Q: The target is an SMI1 / KNR4 family protein from Bacillota.

Target sequence: MSYKDYKKAVELIEKNKEGLYKSDGASIEAINLAEEMLDLKFSKLYREFLLSFGALSFNGEEIFGIVSSEDLTIKGEPNGIWLTLKERESSNLPNNLIVIYNTGYSELLCLDYNNVNKENEPRVVLFVPGVDLEYQTYEVISDDLGSFLLDRVNFALGSNLGID

Starting minibinder: MVDDEEVRRLFLEEKPEGVPDYEIERIFEKYRELKEVAEEMGLDEELEEVLKIAGEEVREGRAREGLDYLQEELKPFDREAVFYQARR

Here is the predicted structure of the unmutated complex.
Amino acid sequence: MSYKDYKKAVELIEKNKEGLYKSDGASIEAINLAEEMLDLKFSKLYREFLLSFGALSFNGEEIFGIVSSEDLTIKGEPNGIWLTLKERESSNLPNNLIVIYNTGYSELLCLDYNNVNKENEPRVVLFVPGVDLEYQTYEVISDDLGSFLLDRVNFALGSNLGID
Amino acid sequence: MVDDEEVRRLFLEEKPEGVPDYEIERIFEKYRELKEVAEEMGLDEELEEVLKIAGEEVREGRAREGLDYLQEELKPFDREAVFYQARR
Repeated sequence: MSYKDYKKAVELIEKNKEGLYKSDGASIEAINLAEEMLDLKFSKLYREFLLSFGALSFNGEEIFGIVSSEDLTIKGEPNGIWLTLKERESSNLPNNLIVIYNTGYSELLCLDYNNVNKENEPRVVLFVPGVDLEYQTYEVISDDLGSFLLDRVNFALGSNLGID
Repeated sequence: MVDDEEVRRLFLEEKPEGVPDYEIERIFEKYRELKEVAEEMGLDEELEEVLKIAGEEVREGRAREGLDYLQEELKPFDREAVFYQARR
């Protein structure tokens, strides 16, 4: 279902392009470098997201990714590579997490590469910076990036289906 | 002229229920990072106005509303700053 949800989300975005702001899609070389920098192998859906969008904002809902193939270190939350590395240093973010969304109250939502669904896609889990690691719950918010993206797109379009 | 350190302290003193100090600190760290790029973009006055409004809200006892406003208004600046840097 994750790929079907992802395709539905993309279809809705394409029908409502006025609200879309995205980077150029990331190059394969940039994705490979990001994997090296994070010491993680990205999943099929996140790789497809990075190739297609890089990073995106849809009606104020921002999904983090790669904003420039030429400079993976640009400071700013839409740059999920920079933000993940920053949080590893500043908040002891575990190395199996990639930050893809900020809820707005310093709760971060992350792809968790130690918690995959039946399709081998990482689940979206909660991480709270400033809370000691022993108290982190890593609560599952969504079954994968595809379901998460669809939920955020529906929320942005005025549906009250979502998280938060 | 708005003093971001003064507004940060006000939010820490008048913190909305359930908001850790670390969240306030992260928001103001982001503001200061954005300020550097906003000066390059010629948008520093617009960014300062956002902080001024958030400061007015917290001073009037509406800390939750002020924090929500600050977070929401910083998003477009963060996006524009990142893509400005990506293109230069």

A: All structures and binding effects here are computed predictions, not experimental findings.

Q: How does D68I affect the binder's recognition of the target?

A: Predicted recognition looks essentially the same. D68, on binder helix 4, hydrogen-bonds to target Y105. Isoleucine cannot make that bond and finds no lasting contact, so the bond appears dispensable. The starting design remains the current lead.

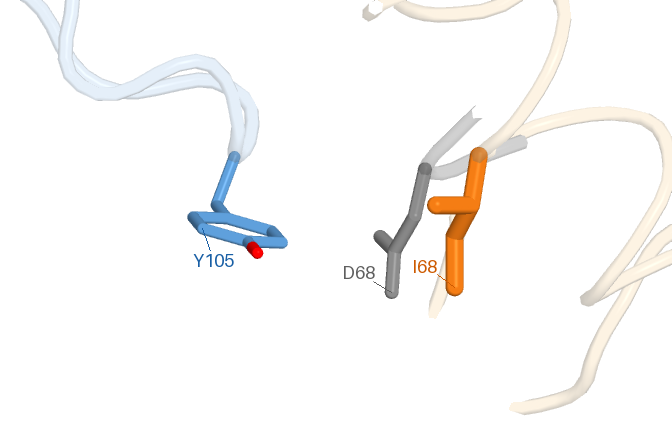
D68I beside target Y105, with the old side chain gray, the new one orange and the target blue. The close-ups each come from a single predicted structure, whose polar contacts are dashed; the description keeps to bonds found in a majority of the models.

Q: What is the expected affinity change for K75E with R79Q?

A: A decrease. On helix 4, binder K75 grazes target G60 and E62, while R79 rests against target Y21. A glutamate near target E62 might be repelled, but the variant cannot be placed reliably, and neither edit can be singled out.

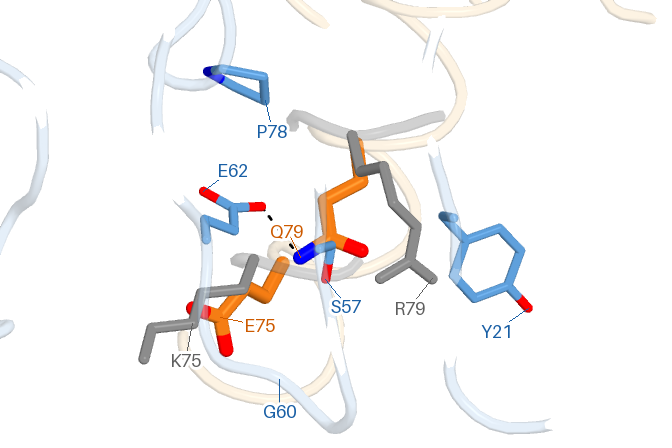
Binder edits K75E and R79Q, with target Y21, G60 and E62.

Q: Give me a call on Y22R with K30Q: keep, cut, or indifferent?

A: Cut; predicted binding worsens. On helix 2, Y22 hydrogen-bonds to target S91 and lies against P129 and G130, while binder K30 forms a salt bridge with target E77. Neutral glutamine gives up that charge pairing, a possible cost, though the variant's position is too uncertain to tell.

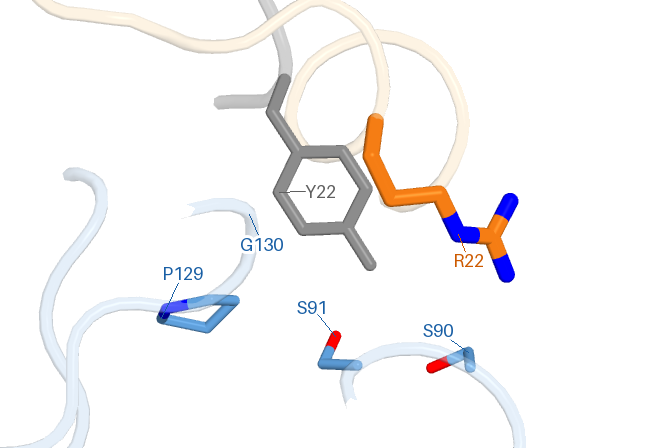
Y22R with target S90, S91, P129 and G130.

Q: Would Y22Q, R79E and F83W together bind any differently from the current lead?

A: Yes, more weakly in the prediction. The edits remove the ring beside target P129, reverse the charge beside target Y21, and enlarge the ring nestled against target Y21, K22, S23 and V67. No dependable arrangement emerges, so the cause stays open.

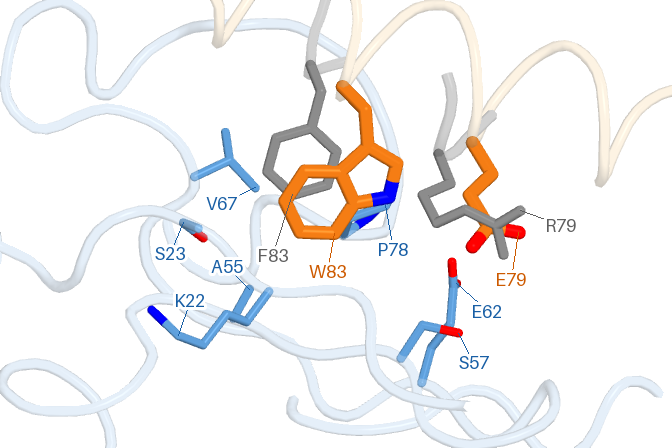
F83W and R79E, with target K22, S23, E62 and V67.

Q: E33D, Q71R and D78G: good idea or bad idea for binding?

A: Good idea; predicted affinity rises sharply, and this variant becomes the current lead. On helix 2, E33 only brushes target W82 and K86, whereas the shorter D33 forms a salt bridge with target K75, as binder E36 now does too. On helix 4, R71 keeps glutamine's contact with target G104, adds a hydrogen bond to its backbone and lies against Y105. D78G removes a negative charge beside target E77, probably easing repulsion. Any of these could contribute.

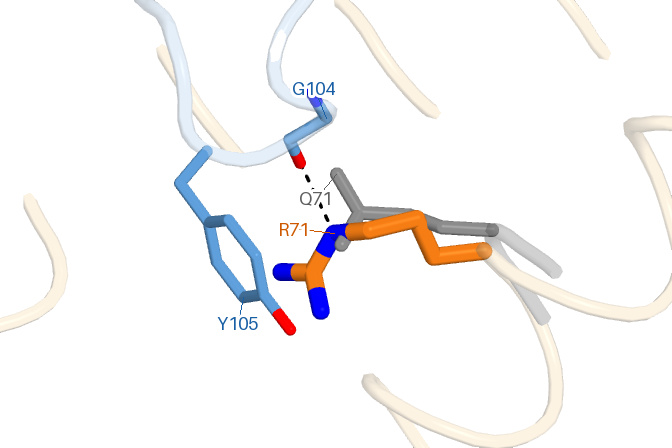
Q71R with target G104 and Y105.

Q: What do E29D and V82I do to recognition?

A: Predicted recognition suffers greatly. On helix 2, E29 forms a salt bridge with target K86, which the shorter aspartate scarcely reaches. On helix 4, V82 sits among target V67, I74, G76 and P78; in the variant the binder shifts, and I82 meets target K22, L56 and P78. Lost reach, extra bulk or both could be responsible.

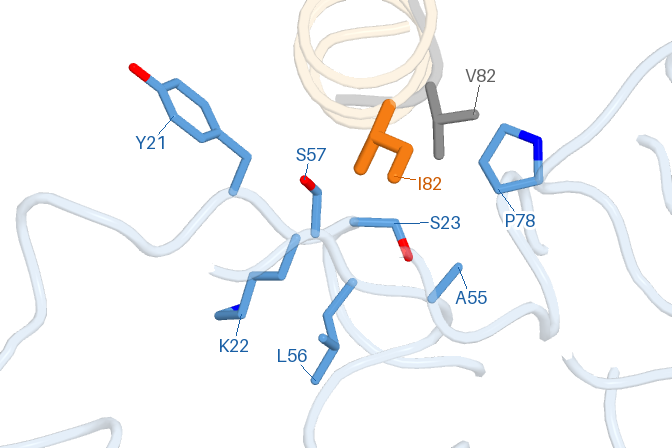
V82I with target K22, L56 and P78, the old binder laid onto the new pose.

Q: What affinity change is expected from E14R, D33E and A38V?

A: None to speak of, so the current lead stands. Positions 14, on helix 1, and 38, on helix 2, make no lasting target contact before or after. E33 touches target K75 and W82 but moves its salt bridge to K86, while binder E36 loses its own to target K75. The new pairing may offset the losses.

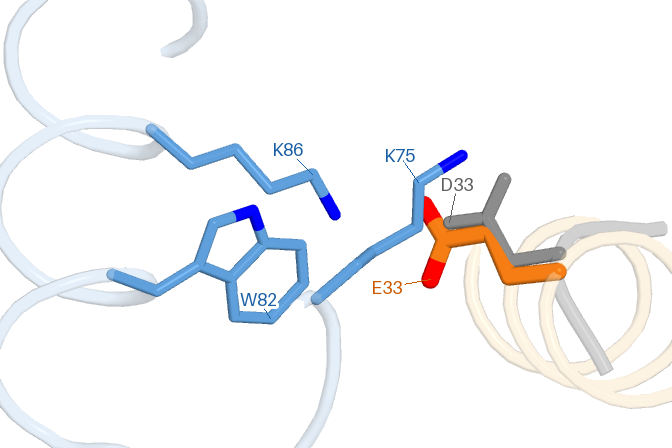
D33E with target K75, W82 and K86.

Q: Keep, cut, or indifferent on R26F with E29R?

A: Cut; modelled binding is far worse. On helix 2, F26 retains arginine's contact with target P129 but loses its salt bridge to E87. Binder R29 picks up target E87, yet puts a positive charge beside target K86. Turning that attraction into repulsion plausibly hurts, even though binder D33 now pairs with that lysine.

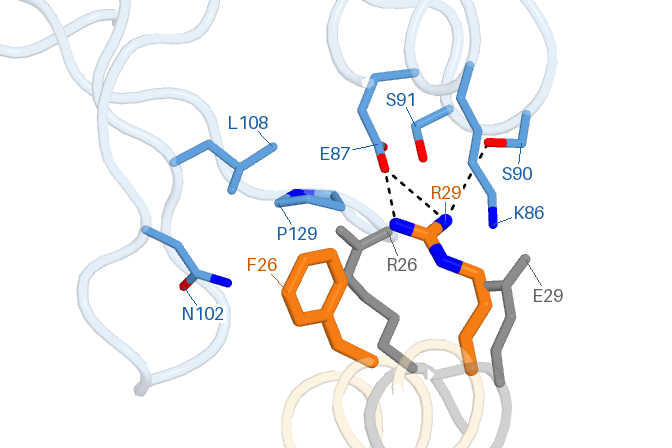
R26F and E29R, with target K86, E87 and P129.

Q: Would R26Y, R79Q and A86I change how strongly it binds?

A: No, predicted binding is essentially no different, and the edits are left behind. Y26 loses the salt bridge to target E87 but lies against S106 and P129. Q79 lets go of target Y21, while I86, on helix 4, settles against target I74, which alanine only skims. Binder D33 also switches from target K75 to K86. Either the lost contacts matter little or the new ones compensate.

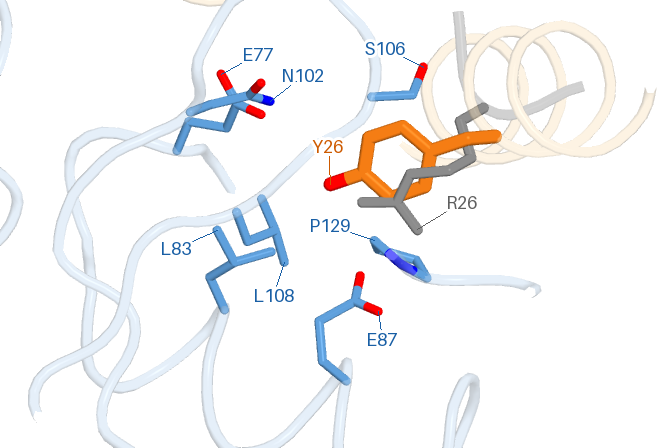
R26Y with target E87, S106 and P129.

Q: R9E: good or bad for binding?

A: Neither, really. Predicted binding holds steady, and the current lead stays. Neither side chain at this helix 1 position engages the target, which probably explains why reversing the charge does so little.

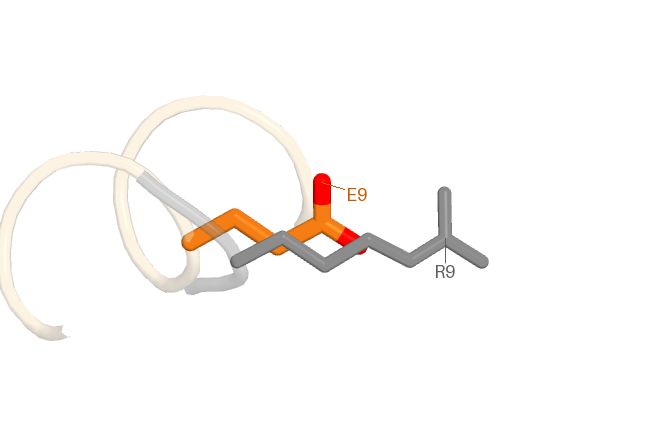
R9E, with no target residue close enough to draw.

Q: How does recognition respond to F83T with A86M?

A: It is predicted to suffer. F83 rests against target S23, and the smaller threonine loses that contact. M86 reaches target S68 and I74 more fully than alanine does. Losing the ring may outweigh that gain, although methionine could carry its own cost.

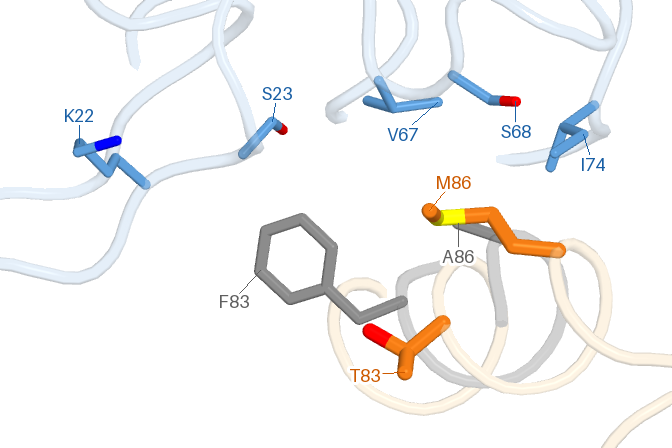
F83T and A86M, with target S23, S68 and I74.

Q: What is the expected affinity change for Y22A?

A: An increase, making this the current lead. Y22 lies against target S106, V128 and G130, whereas alanine holds no steady contact. Binder E23 also stops packing against target S106, and binder E36 loses its salt bridge to target K75. These losses do not explain the gain, but the ring appears unnecessary.

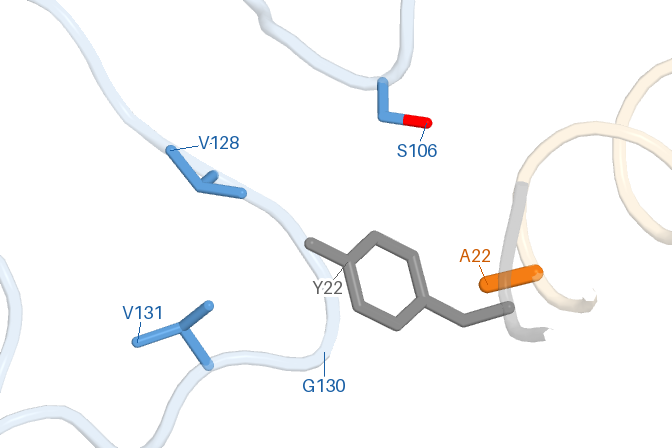
Y22A with target S106, V128, G130 and V131.

Q: Your call on E29Y: keep, cut, or indifferent?

A: Cut; predicted binding falls steeply. Tyrosine gives up the salt bridge to target K86 and finds no replacement. Because this edit comes alone, it strongly suggests that the pairing matters, and it fits the earlier losses in variants carrying E29D and E29R.

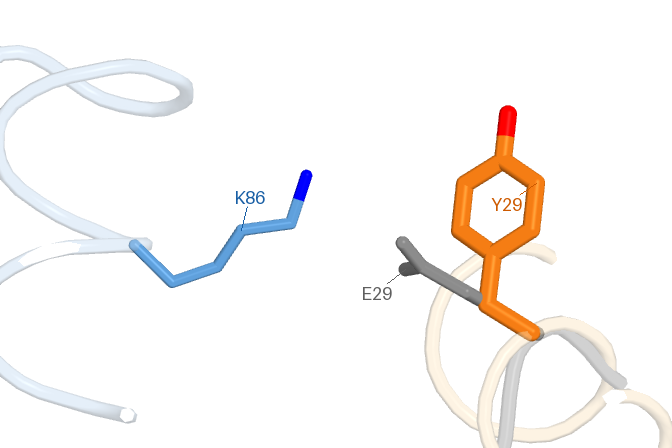
E29Y with target K86.

Q: Would E23D with E29D bind any differently from the current lead?

A: Yes, it is expected to bind more weakly. On helix 2, D23 preserves glutamate's contact with target Y105 and hydrogen bond to S106. D29, however, loses target K86, and binder R71 loses its bond to the target G104 backbone. New contacts with target Y105 and G60 apparently cannot compensate. Position 29 seems to need length as well as charge.

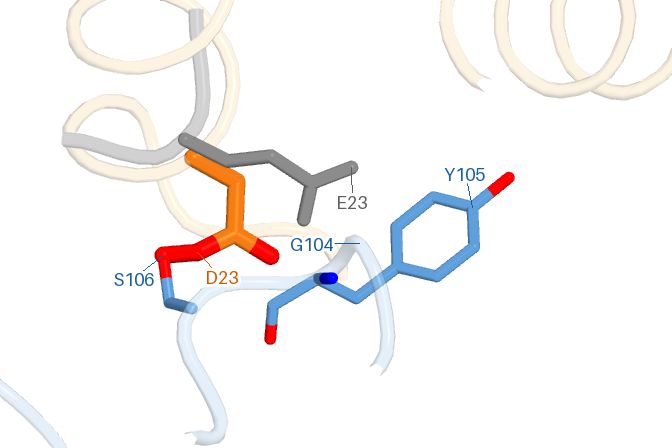
E23D with target G104, Y105 and S106.

Q: R26K, K30Y and R71G: good idea or bad?

A: Bad idea; predicted binding drops sharply. In the current lead, R26 and K30 pair with target E87 and E77, and R71 engages target G104 and Y105. Lysine keeps the charge with less reach, tyrosine is neutral, and glycine has no side chain. Several attachments may weaken together, but the variant has no trustworthy placement to confirm it.

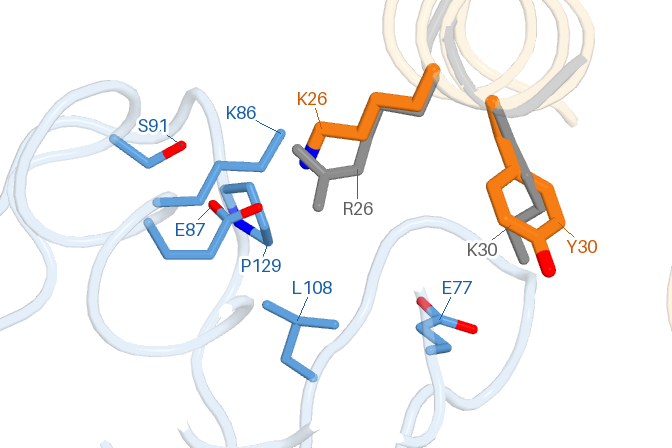
R26K and K30Y with target E77, E87 and P129, the variant laid onto the earlier design's pose.

Q: What effect do A22N and E23L have on recognition?

A: Predicted recognition improves, and this becomes the current lead. Unlike alanine, N22 hydrogen-bonds to the backbone of target P129. L23 gives up the hydrogen bond to target S106 but stays against Y105, whose ring suits a nonpolar neighbour. Binder K75 also gains a hydrogen bond to the target G60 backbone. Either edit, or both, may drive the gain.

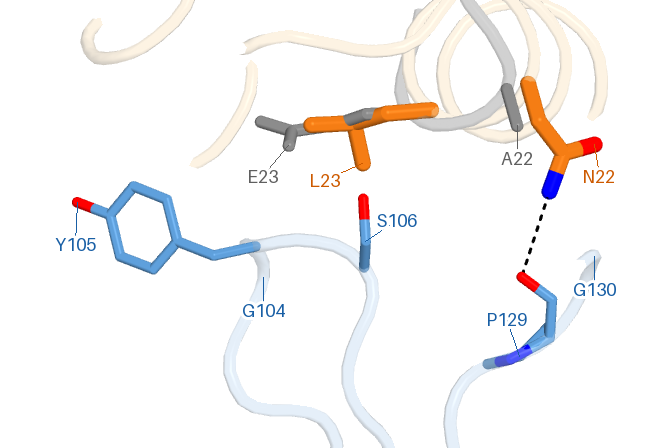
A22N and E23L, with target Y105, S106 and P129.

Q: Which design is best overall?

A: That last variant, which is predicted to bind far better than the start and has a confidently modelled interface. It carries Y22N, E23L, E33D, Q71R and D78G.

Final sequence: MVDDEEVRRLFLEEKPEGVPDNLIERIFEKYRDLKEVAEEMGLDEELEEVLKIAGEEVREGRAREGLDYLREELKPFGREAVFYQARR

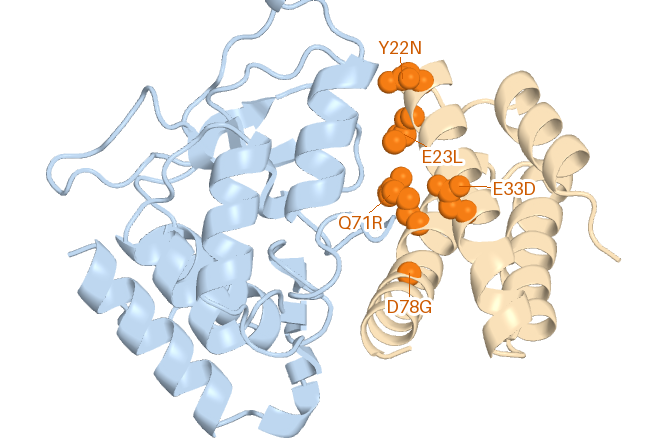
The whole final complex, target pale blue and binder pale orange, with side chains that differ from the start as orange spheres.

Q: What does this target want from a binder?

A: On helix 2, the predictions favor complementary charges. The clearest case is glutamate at 29, reaching target K86. Binder R26, K30 and D33 pair with target E87, E77 and K75 respectively, although variants containing Y26 or E33 hold level. Nearby, they favor alanine or asparagine over tyrosine at 22, with leucine at 23 against target Y105.

On helix 4, they favor arginine at 71 for the target G104 backbone, together with glycine in place of the acid facing target E77. Binder V82 fits the largely nonpolar patch of target V67, I74, G76 and P78, and binder F83 covers target K22 and S23. Binder K75, R79 and Q85 add contacts with target G60, Y21 and I74.

The predictions argue most firmly against replacing E29. More tentatively, since those edits come in combinations, they discourage an acid at binder position 75, extra bulk at 82, and giving up K30, R71 or F83.